Client: The target is the acyl carrier protein from Xanthomonas: MSPRERQLIDLLQTFLGGGAPTVAPQSRFDALGLDSLSSLRFARKAEEALGVEVDLEWFYDHPTVEELARHLDMLEGAPVAAADQESAL

The starting nanobody is: QVQLVESGGGSVQAGGSLRLSCAASGYTSGIAQYGWFRQAPGKEREGVAALLVAFGLTYYADSVKGRFTVSLDNAKNTVYLQMNSLKPEDTALYYCAAKERSREIGVSEGGYNYWGQGTQVTVSA

The predicted pose of the binder on its target:
């Protein structure tokens, strides 16, 4: 699991809240319950946190967590550094 | 520009609790993350807790997980660190820090641009 995948998993799991399916690298955004409006909301919050522009089209063009993570890493030219930490999830 | 002022440090017996506060002022709407760091004498500064503002997502170093809780009162621009079950090894100068949006999130020091002057926590056996 790449650092970007773990990061997206943490953000998605928090965004979707309690009762949501467990998010995994192979999870599809539509199967997690993201629609156009919630995808836009998530993209805006991710941009606020990470400074990464997340185009709404990418949820459809790269429909799993691992595919979107790979796309973001490609655009930035460097992977996210691993951190010695645990999220409170 | 952002200013951070810590308070709430002091001396406590092992097993005790303290709550640190960090008042943020200035251009706080640009802050994406807050972090708490500590430095014990003769040791490198280490991250202990972080909070990602947009998501309310928190991160903890393994050594403090389950004992420390970071929180944010957005209305007061104040970050708290609740420290429970304190141990002598928690003795350190504790710093509040903040950074703008960053591709790296959590307790690593990278990208934290704003730092307070620190508040001392001393835990006696």
């Amino acid at each position: 699991m790449s650092p970007r995948e773990r990061q997206l998993i943490d953000l998605l799991q928090t965004f979707l809240g309690g009762g949501a399916p467990t998010v995994a690298p192979q999870s599809r955004f539509d199967a997690l319950g993201l629609d156009s409006l919630s995808s836009l909301r998530f993209a805006r919050k991710a941009e606020e946190a990470l400074g990464v522009e997340v185009d709404l089209e990418w949820f459809y063009d790269h429909p799993t967590v691992e595919e979107l993570a790979r796309h973001l890493d490609m655009l930035e030219g460097a992977p996210v550094a691993a951190a010695d930490q645990e999220s409170a999830l | 520009q952002v200013q951070l002022v810590e308070s709430g440090g002091g001396s406590v017996q092992a097993g005790g609790s303290l709550r640190l506060s960090c008042a943020a002022s200035g251009y706080t709407s640009g802050i994406a993350q807050y972090g708490w760091f500590r430095q014990a004498p003769g040791k490198e500064r280490e991250g202990v807790a972080a909070l990602l503002v947009a998501f309310g997502l928190t991160y903890y170093a393994d050594s403090v997980k389950g004992r420390f809780t970071v929180s944010l009162d957005n209305a007061k621009n104040t970050v708290y660190l609740q420290m429970n079950s304190l141990k002598p090894e928690d003795t350190a100068l504790y710093y509040c820090a903040a950074k703008e949006r960053s591709r790296e999130i959590g307790v690593s020091e990278g990208g934290y641009n704003y730092w307070g002057q620190g508040t001392q926590v001393t835990v006696s056996a």

Consultant: Every structure and outcome here comes from computational prediction, and none from measurement.

Client: Numbering sequentially along each chain, would the nanobody variant Ser102 to Ala be preferred over the starting design?

Consultant: No, it is predicted to bind far worse. Ser102, in CDR3, forms a backbone-to-backbone hydrogen bond with the target's Ala49, and the variant has no reliable binding pose. Alanine keeps the same backbone atoms, so that bond alone doesn't explain the loss.

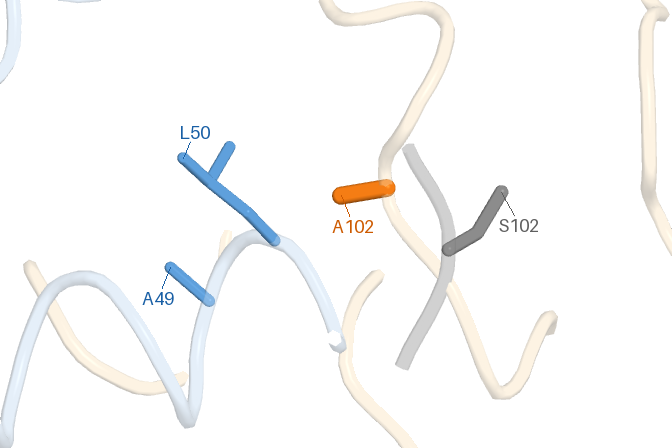
Ser102 to Ala beside target Ala49 and Leu50, with the old side chain gray, the new one orange and target residues blue. In every panel, a dashed line is a polar contact in that particular model; the description keeps to bonds found in a majority of the models.

Client: Good or bad for binding: Leu52 to Ile with Arg103 to Lys?

Consultant: Very bad, by prediction. Leu52, in CDR2, rests against the target's Ala49, while Arg103, in CDR3, forms a salt bridge with its Glu76. The variant finds no convincing placement, and this pairing cannot show which replacement is responsible.

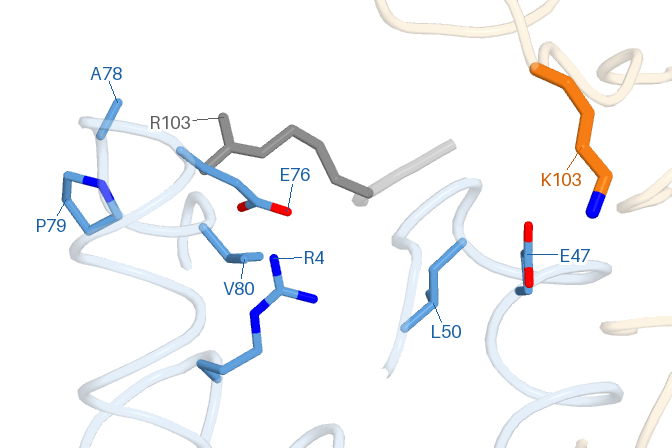
Arg103 to Lys near target Arg4, Leu50 and Glu76.

Client: Tyr59 to Gln: good idea or bad?

Consultant: Bad idea; predicted binding drops sharply. This CDR2 tyrosine hydrogen-bonds to the target's Asp10 and lies against its Gln85 and Ser87. Glutamine can also donate hydrogen bonds, but no dependable pose emerges, so the ring's reach and rigidity may matter.

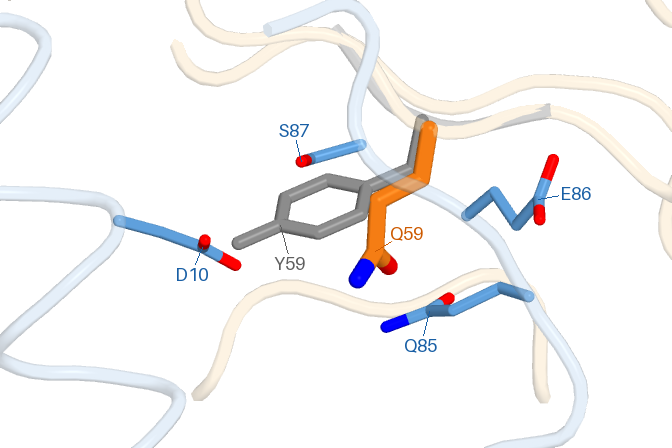
Tyr59 to Gln near target Asp10, Gln85 and Ser87.

Client: Does Arg101 to Asn strengthen, weaken or preserve binding?

Consultant: It weakens it greatly, by this estimate. Arg101, in CDR3, lies along the target's Glu48, Leu50 and Gly51, where a helix ends. The variant's placement is uncertain; perhaps the shorter asparagine cannot cover that surface.

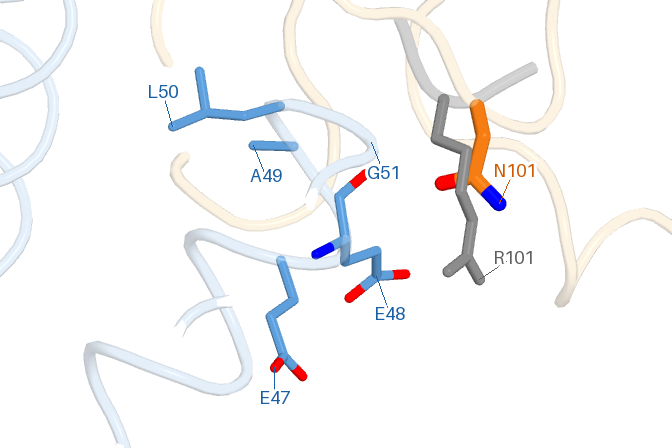
Arg101 to Asn beside target Glu48, Leu50 and Gly51.

Client: Which direction does binding move with Leu57 to Tyr and Gly106 to Leu?

Consultant: Steeply downward, in the prediction. Leu57, in CDR2, contacts the target's Asp10 and Leu89, and Gly106, in CDR3, only grazes its Gln85. Both replacements add bulk, and either could account for the lack of a settled pose.

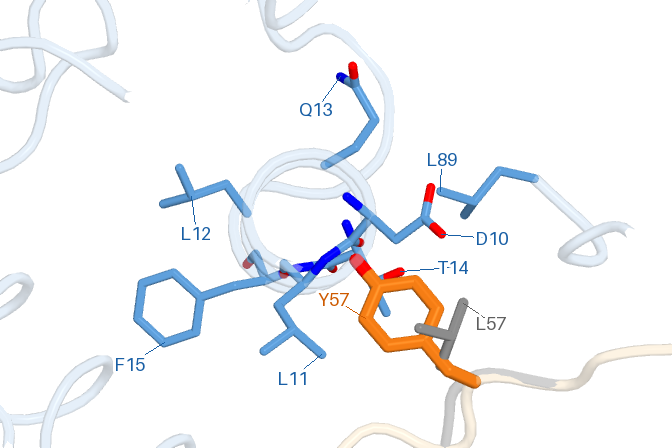
Leu57 to Tyr near target Asp10, Thr14 and Leu89.

Client: Rank Arg103 to Lys alone against the starting design.

Consultant: The starting design is predicted to bind far more strongly. Besides pairing with the target's Glu76, Arg103 hydrogen-bonds to the backbone of its Ala78 and Pro79. Lysine keeps the charge but lacks the broad guanidinium group, which may be why no clear pose forms. This replacement would suffice to explain the earlier pair's result.

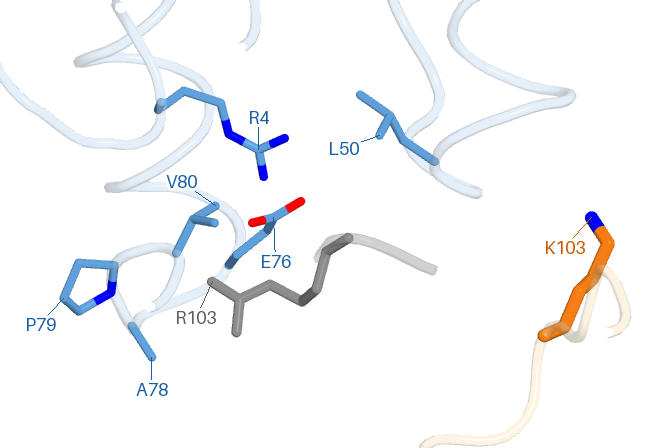
Arg103 to Lys among target Arg4, Glu76, Ala78 and Pro79.

Client: Would Val107 to Thr with Asn113 to Ala be preferred?

Consultant: No, its expected binding is much poorer, with no trustworthy pose. In CDR3, Val107 touches the target's Gln85 and hydrogen-bonds to it through the backbone, while Asn113 has no lasting target contact. Either added polarity at 107 or altered loop support at 113 could be involved.

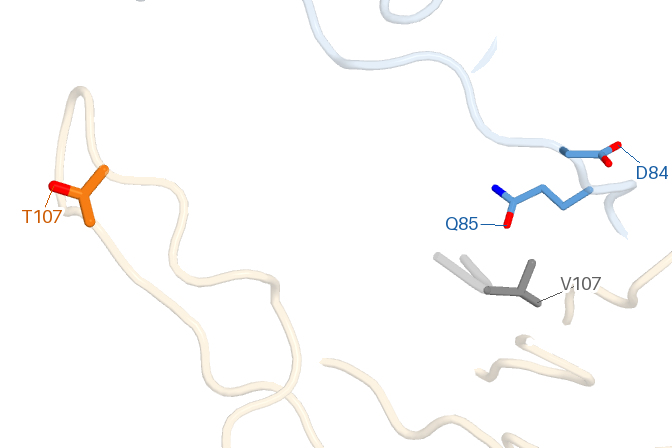
Val107 to Thr beside target Asp84 and Gln85.

Client: Good or bad: Ala32 to Thr with Ser102 to Ile?

Consultant: Bad, by a wide predicted margin. Ala32, in CDR1, and Ser102 both meet the target's Ala49. Larger, branched side chains might crowd this close approach, but the variant has no reliable pose in which to check.

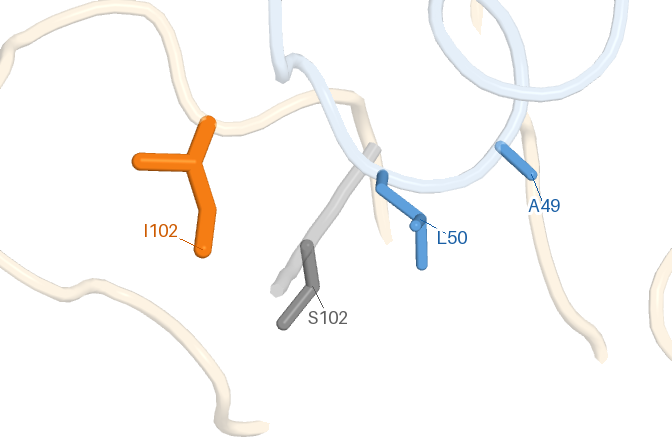
Ser102 to Ile beside target Ala49 and Leu50.

Client: Is Leu52 to Val a good idea?

Consultant: Good idea; predicted affinity rises, and this becomes the working design. Leucine sits against the target's Ala49, whereas valine only brushes it, and the binder's Leu57 loses contact with the target's Leu89. Those losses don't explain the gain, though a shorter hydrophobic side chain may let neighbouring residues settle better.

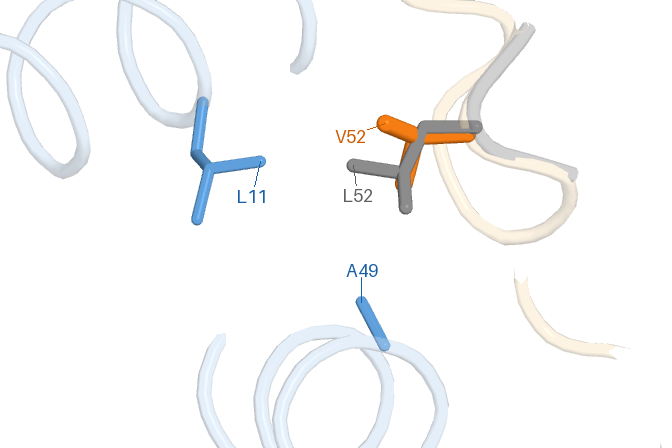
Leu52 to Val near target Leu11 and Ala49.

Client: What is your estimate for Arg103 to Ser with Ile105 to Phe?

Consultant: It strengthens binding, by this estimate, and both replacements join Val52 in the working design. Serine gives up the salt bridge to the target's Glu76 and only skims the surface, but also removes a positive charge near the target's Arg4. Phe105, in CDR3, keeps isoleucine's contacts with the target's Gln7 and Leu11 and adds Leu50, plausibly covering more hydrophobic surface.

The pose also shifts. The binder's Val52 now rests on the target's Ala49, and its Ala54 on Glu48 and Ala49. Ala32 loosens from Ala49, and backbone hydrogen bonds to the target's Lys45 and Ala88 disappear. Neither replacement can be credited alone.

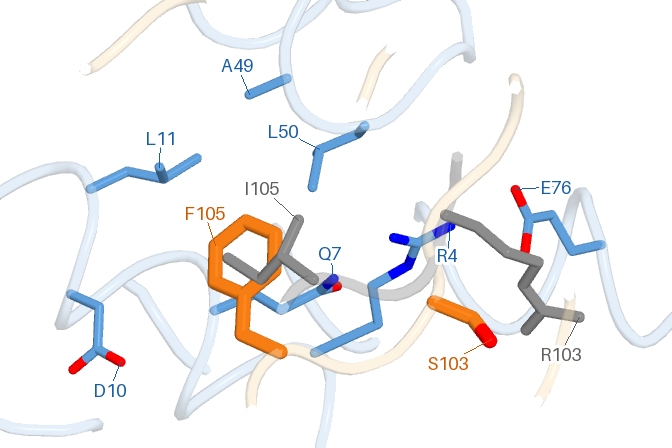
Arg103 to Ser and Ile105 to Phe among target Arg4, Gln7, Leu11, Leu50 and Glu76.

Client: Which way does binding move with Phe55 to Trp and Arg101 to Lys?

Consultant: Far downward, as modelled. Phe55, in CDR2, nestles among the target's Leu11, Thr14, Phe15, Phe42, Lys45, Ala46 and Ala49, while Arg101 now touches just its Gly51. The variant lacks a credible pose. Tryptophan may overfill that largely hydrophobic pocket, though lysine could contribute too.

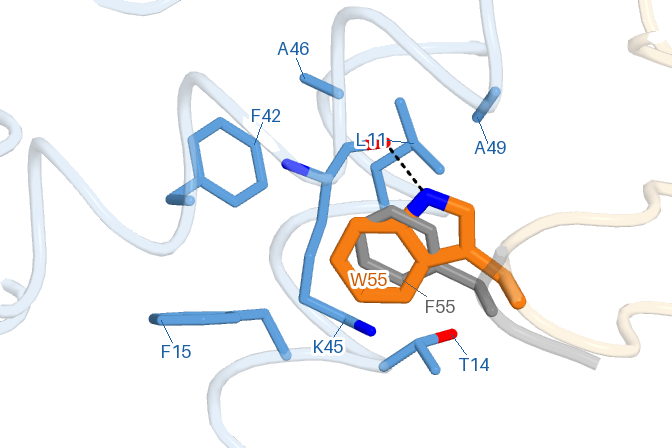
Phe55 to Trp among target Leu11, Phe15, Phe42 and Ala46.

Client: Rank Tyr59 to Arg with Phe105 to Tyr against the working design.

Consultant: The working design is predicted to be much stronger, and the variant's position is unresolved. Arginine could in principle pair with the target's Asp10, but sacrifices the ring at 59. Tyrosine adds a hydroxyl to the ring that meets the target's Leu11 and Leu50. Either could be costly.

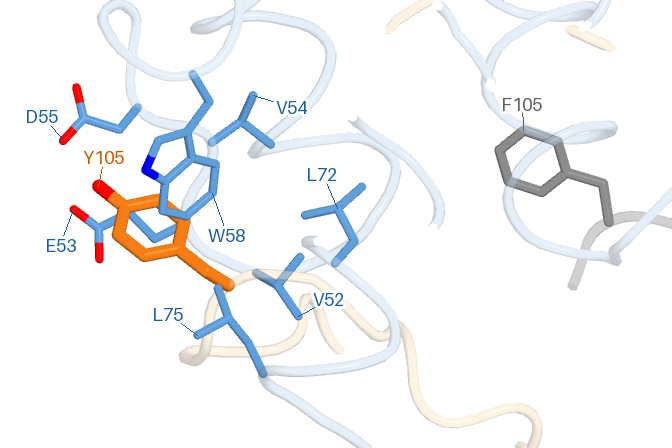
Phe105 to Tyr, overlaid on the earlier pose, with target Val52, Val54, Trp58 and Leu72.

Client: Would Phe55 to Glu be preferred?

Consultant: No, the working design is expected to bind far better. No firm pose survives, probably because glutamate removes the ring's packing and brings a charge toward the target's Leu11, Phe15 and Phe42. The target's nearby Lys45 apparently cannot compensate.

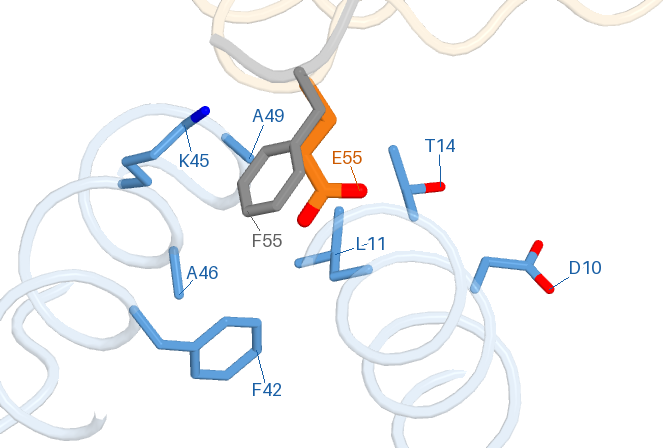
Phe55 to Glu among target Leu11, Phe42 and Lys45.

Client: Good or bad: Ala54 to Leu with Phe55 to Ile?

Consultant: Very bad, the prediction says, with no dependable placement. Leucine adds bulk where Ala54, in CDR2, lies close to the target's Glu48 and Ala49, and isoleucine offers the pocket a branched chain instead of a flat ring. Staying hydrophobic seems insufficient, although the two effects cannot be separated.

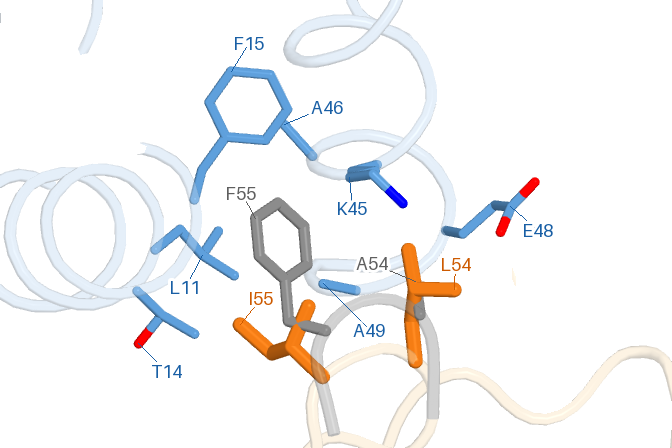
Ala54 to Leu and Phe55 to Ile near target Leu11, Phe15, Glu48 and Ala49.

Client: Val52 to Leu: good idea or bad?

Consultant: Bad idea; computed affinity falls steeply. Valine contacts the target's Ala49, and restoring leucine leaves no convincing pose. The starting design accommodated leucine, so the shifted arrangement may leave less room. In both settings, the predictions favor valine.

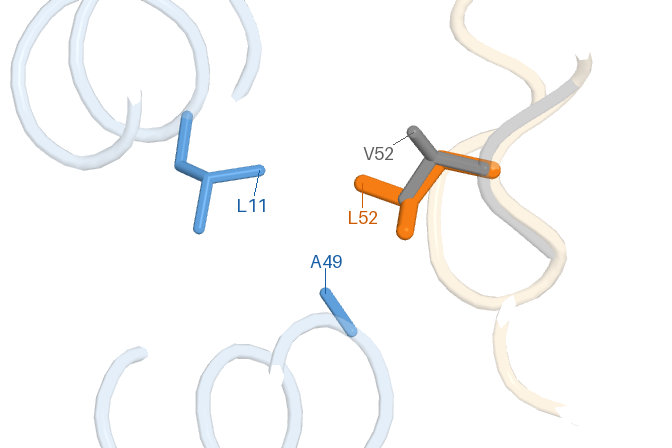
Val52 to Leu near target Leu11 and Ala49.

Client: Do Ala54 to Gln and Glu100 to His strengthen, weaken or preserve binding?

Consultant: They weaken it greatly, by this estimate. Gln54 keeps contact with the target's Glu48 and gains a backbone hydrogen bond to its Lys45, but loses Ala49. In CDR3, Glu100 grazes the target's Leu50 and Gly51, while histidine makes no consistent contact. The binder's Val52 also leaves Ala49, and its Ser102 loses hydrogen bonds to the target's Arg4 and Gln7. The pair seems to unsettle both loops, outweighing the new bond.

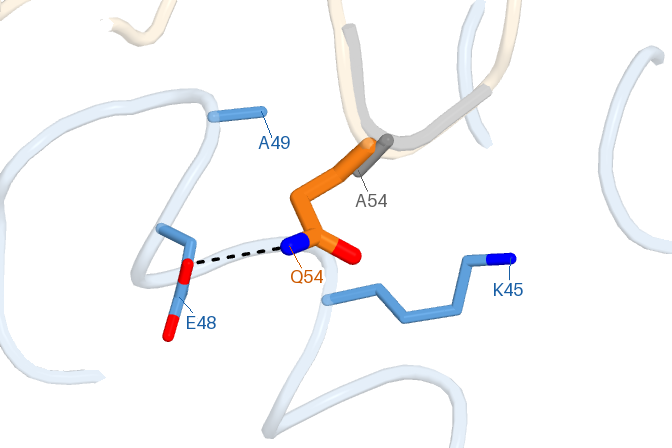
Ala54 to Gln beside target Lys45, Glu48 and Ala49.

Client: Which direction does Phe105 to His take binding?

Consultant: Sharply downward, by prediction, and the pose becomes uncertain. Phenylalanine lies against the target's Gln7, Leu11 and Leu50. Histidine is also aromatic, but smaller and more polar, which probably suits those leucines poorly.

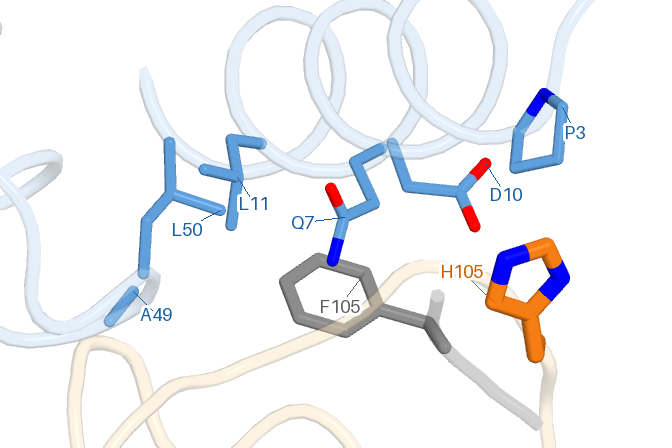
Phe105 to His among target Gln7, Leu11 and Leu50.

Client: Rank Ala54 to Gly with Phe105 to Ile against the working design.

Consultant: The working design appears far stronger in the prediction; the variant has no settled pose. Glycine removes the methyl group beside the target's Glu48 and Ala49 and adds flexibility. Isoleucine did not reach the target's Leu50 in the design just before Phe105 was introduced. Either change could thin the packing.

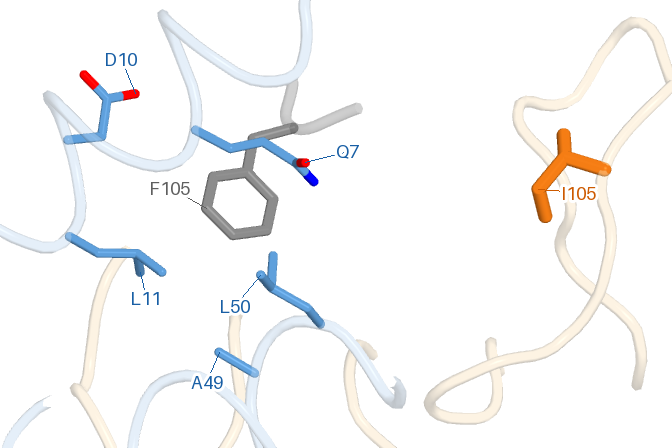
Phe105 to Ile among target Gln7, Leu11 and Leu50.

Client: Would Ala32 to Val with Glu100 to Val be preferred?

Consultant: No, predicted binding is much weaker, with no reliable placement. Ala32 only brushes the target's Glu48, Ala49 and Gly51, and Glu100 its Leu50 and Gly51. Such light contacts don't explain the loss; the valines may disturb the binder's loops.

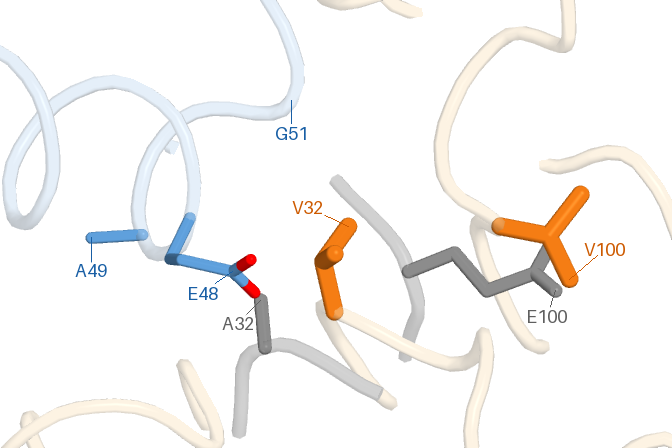
Ala32 to Val and Glu100 to Val near target Glu48, Ala49 and Gly51.

Client: Which design comes out best overall?

Consultant: The working design carrying Leu52 to Val, Arg103 to Ser and Ile105 to Phe. It is predicted to bind far better than the start, with a confidently modelled interface: QVQLVESGGGSVQAGGSLRLSCAASGYTSGIAQYGWFRQAPGKEREGVAALVVAFGLTYYADSVKGRFTVSLDNAKNTVYLQMNSLKPEDTALYYCAAKERSSEFGVSEGGYNYWGQGTQVTVSA

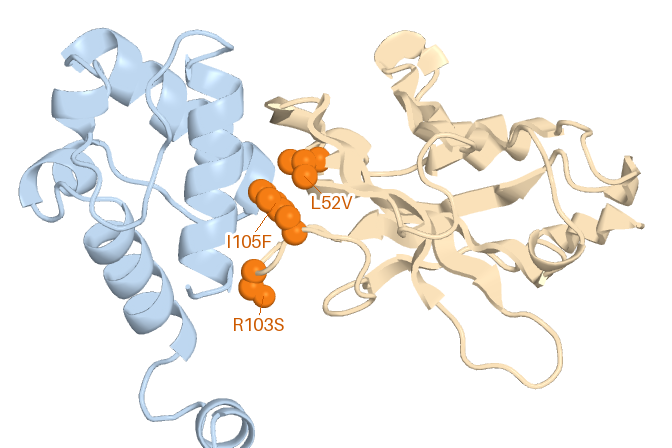
The whole final complex, with the target pale blue, the binder pale orange and the side chains that differ from the start as orange spheres.

Client: So what does this target want from a binder?

Consultant: The predictions favor well-fitted hydrophobic packing against its helices. The binder's Phe55 fills the pocket around the target's Leu11, Phe15, Phe42 and Ala46, while Phe105 covers the target's Leu11 and Leu50. Beside the target's Ala49, they favor compact side chains: valine at binder position 52 and, less certainly, alanine at 54.

Around that core, they favor keeping the binder's Tyr59 for its hydrogen bond to the target's Asp10, Ser102 for its bonds to Arg4, Gln7 and Leu50, and Arg101 against Gly51. With Phe105 present, serine serves at 103 without a salt bridge.

They argue against glutamate at 55, histidine at 105, leucine at 52, glutamine at 59, alanine at 102, asparagine at 101 and lysine in place of Arg103. Extra bulk at 32, 54 or 55 also looks risky, though that evidence comes only from paired replacements.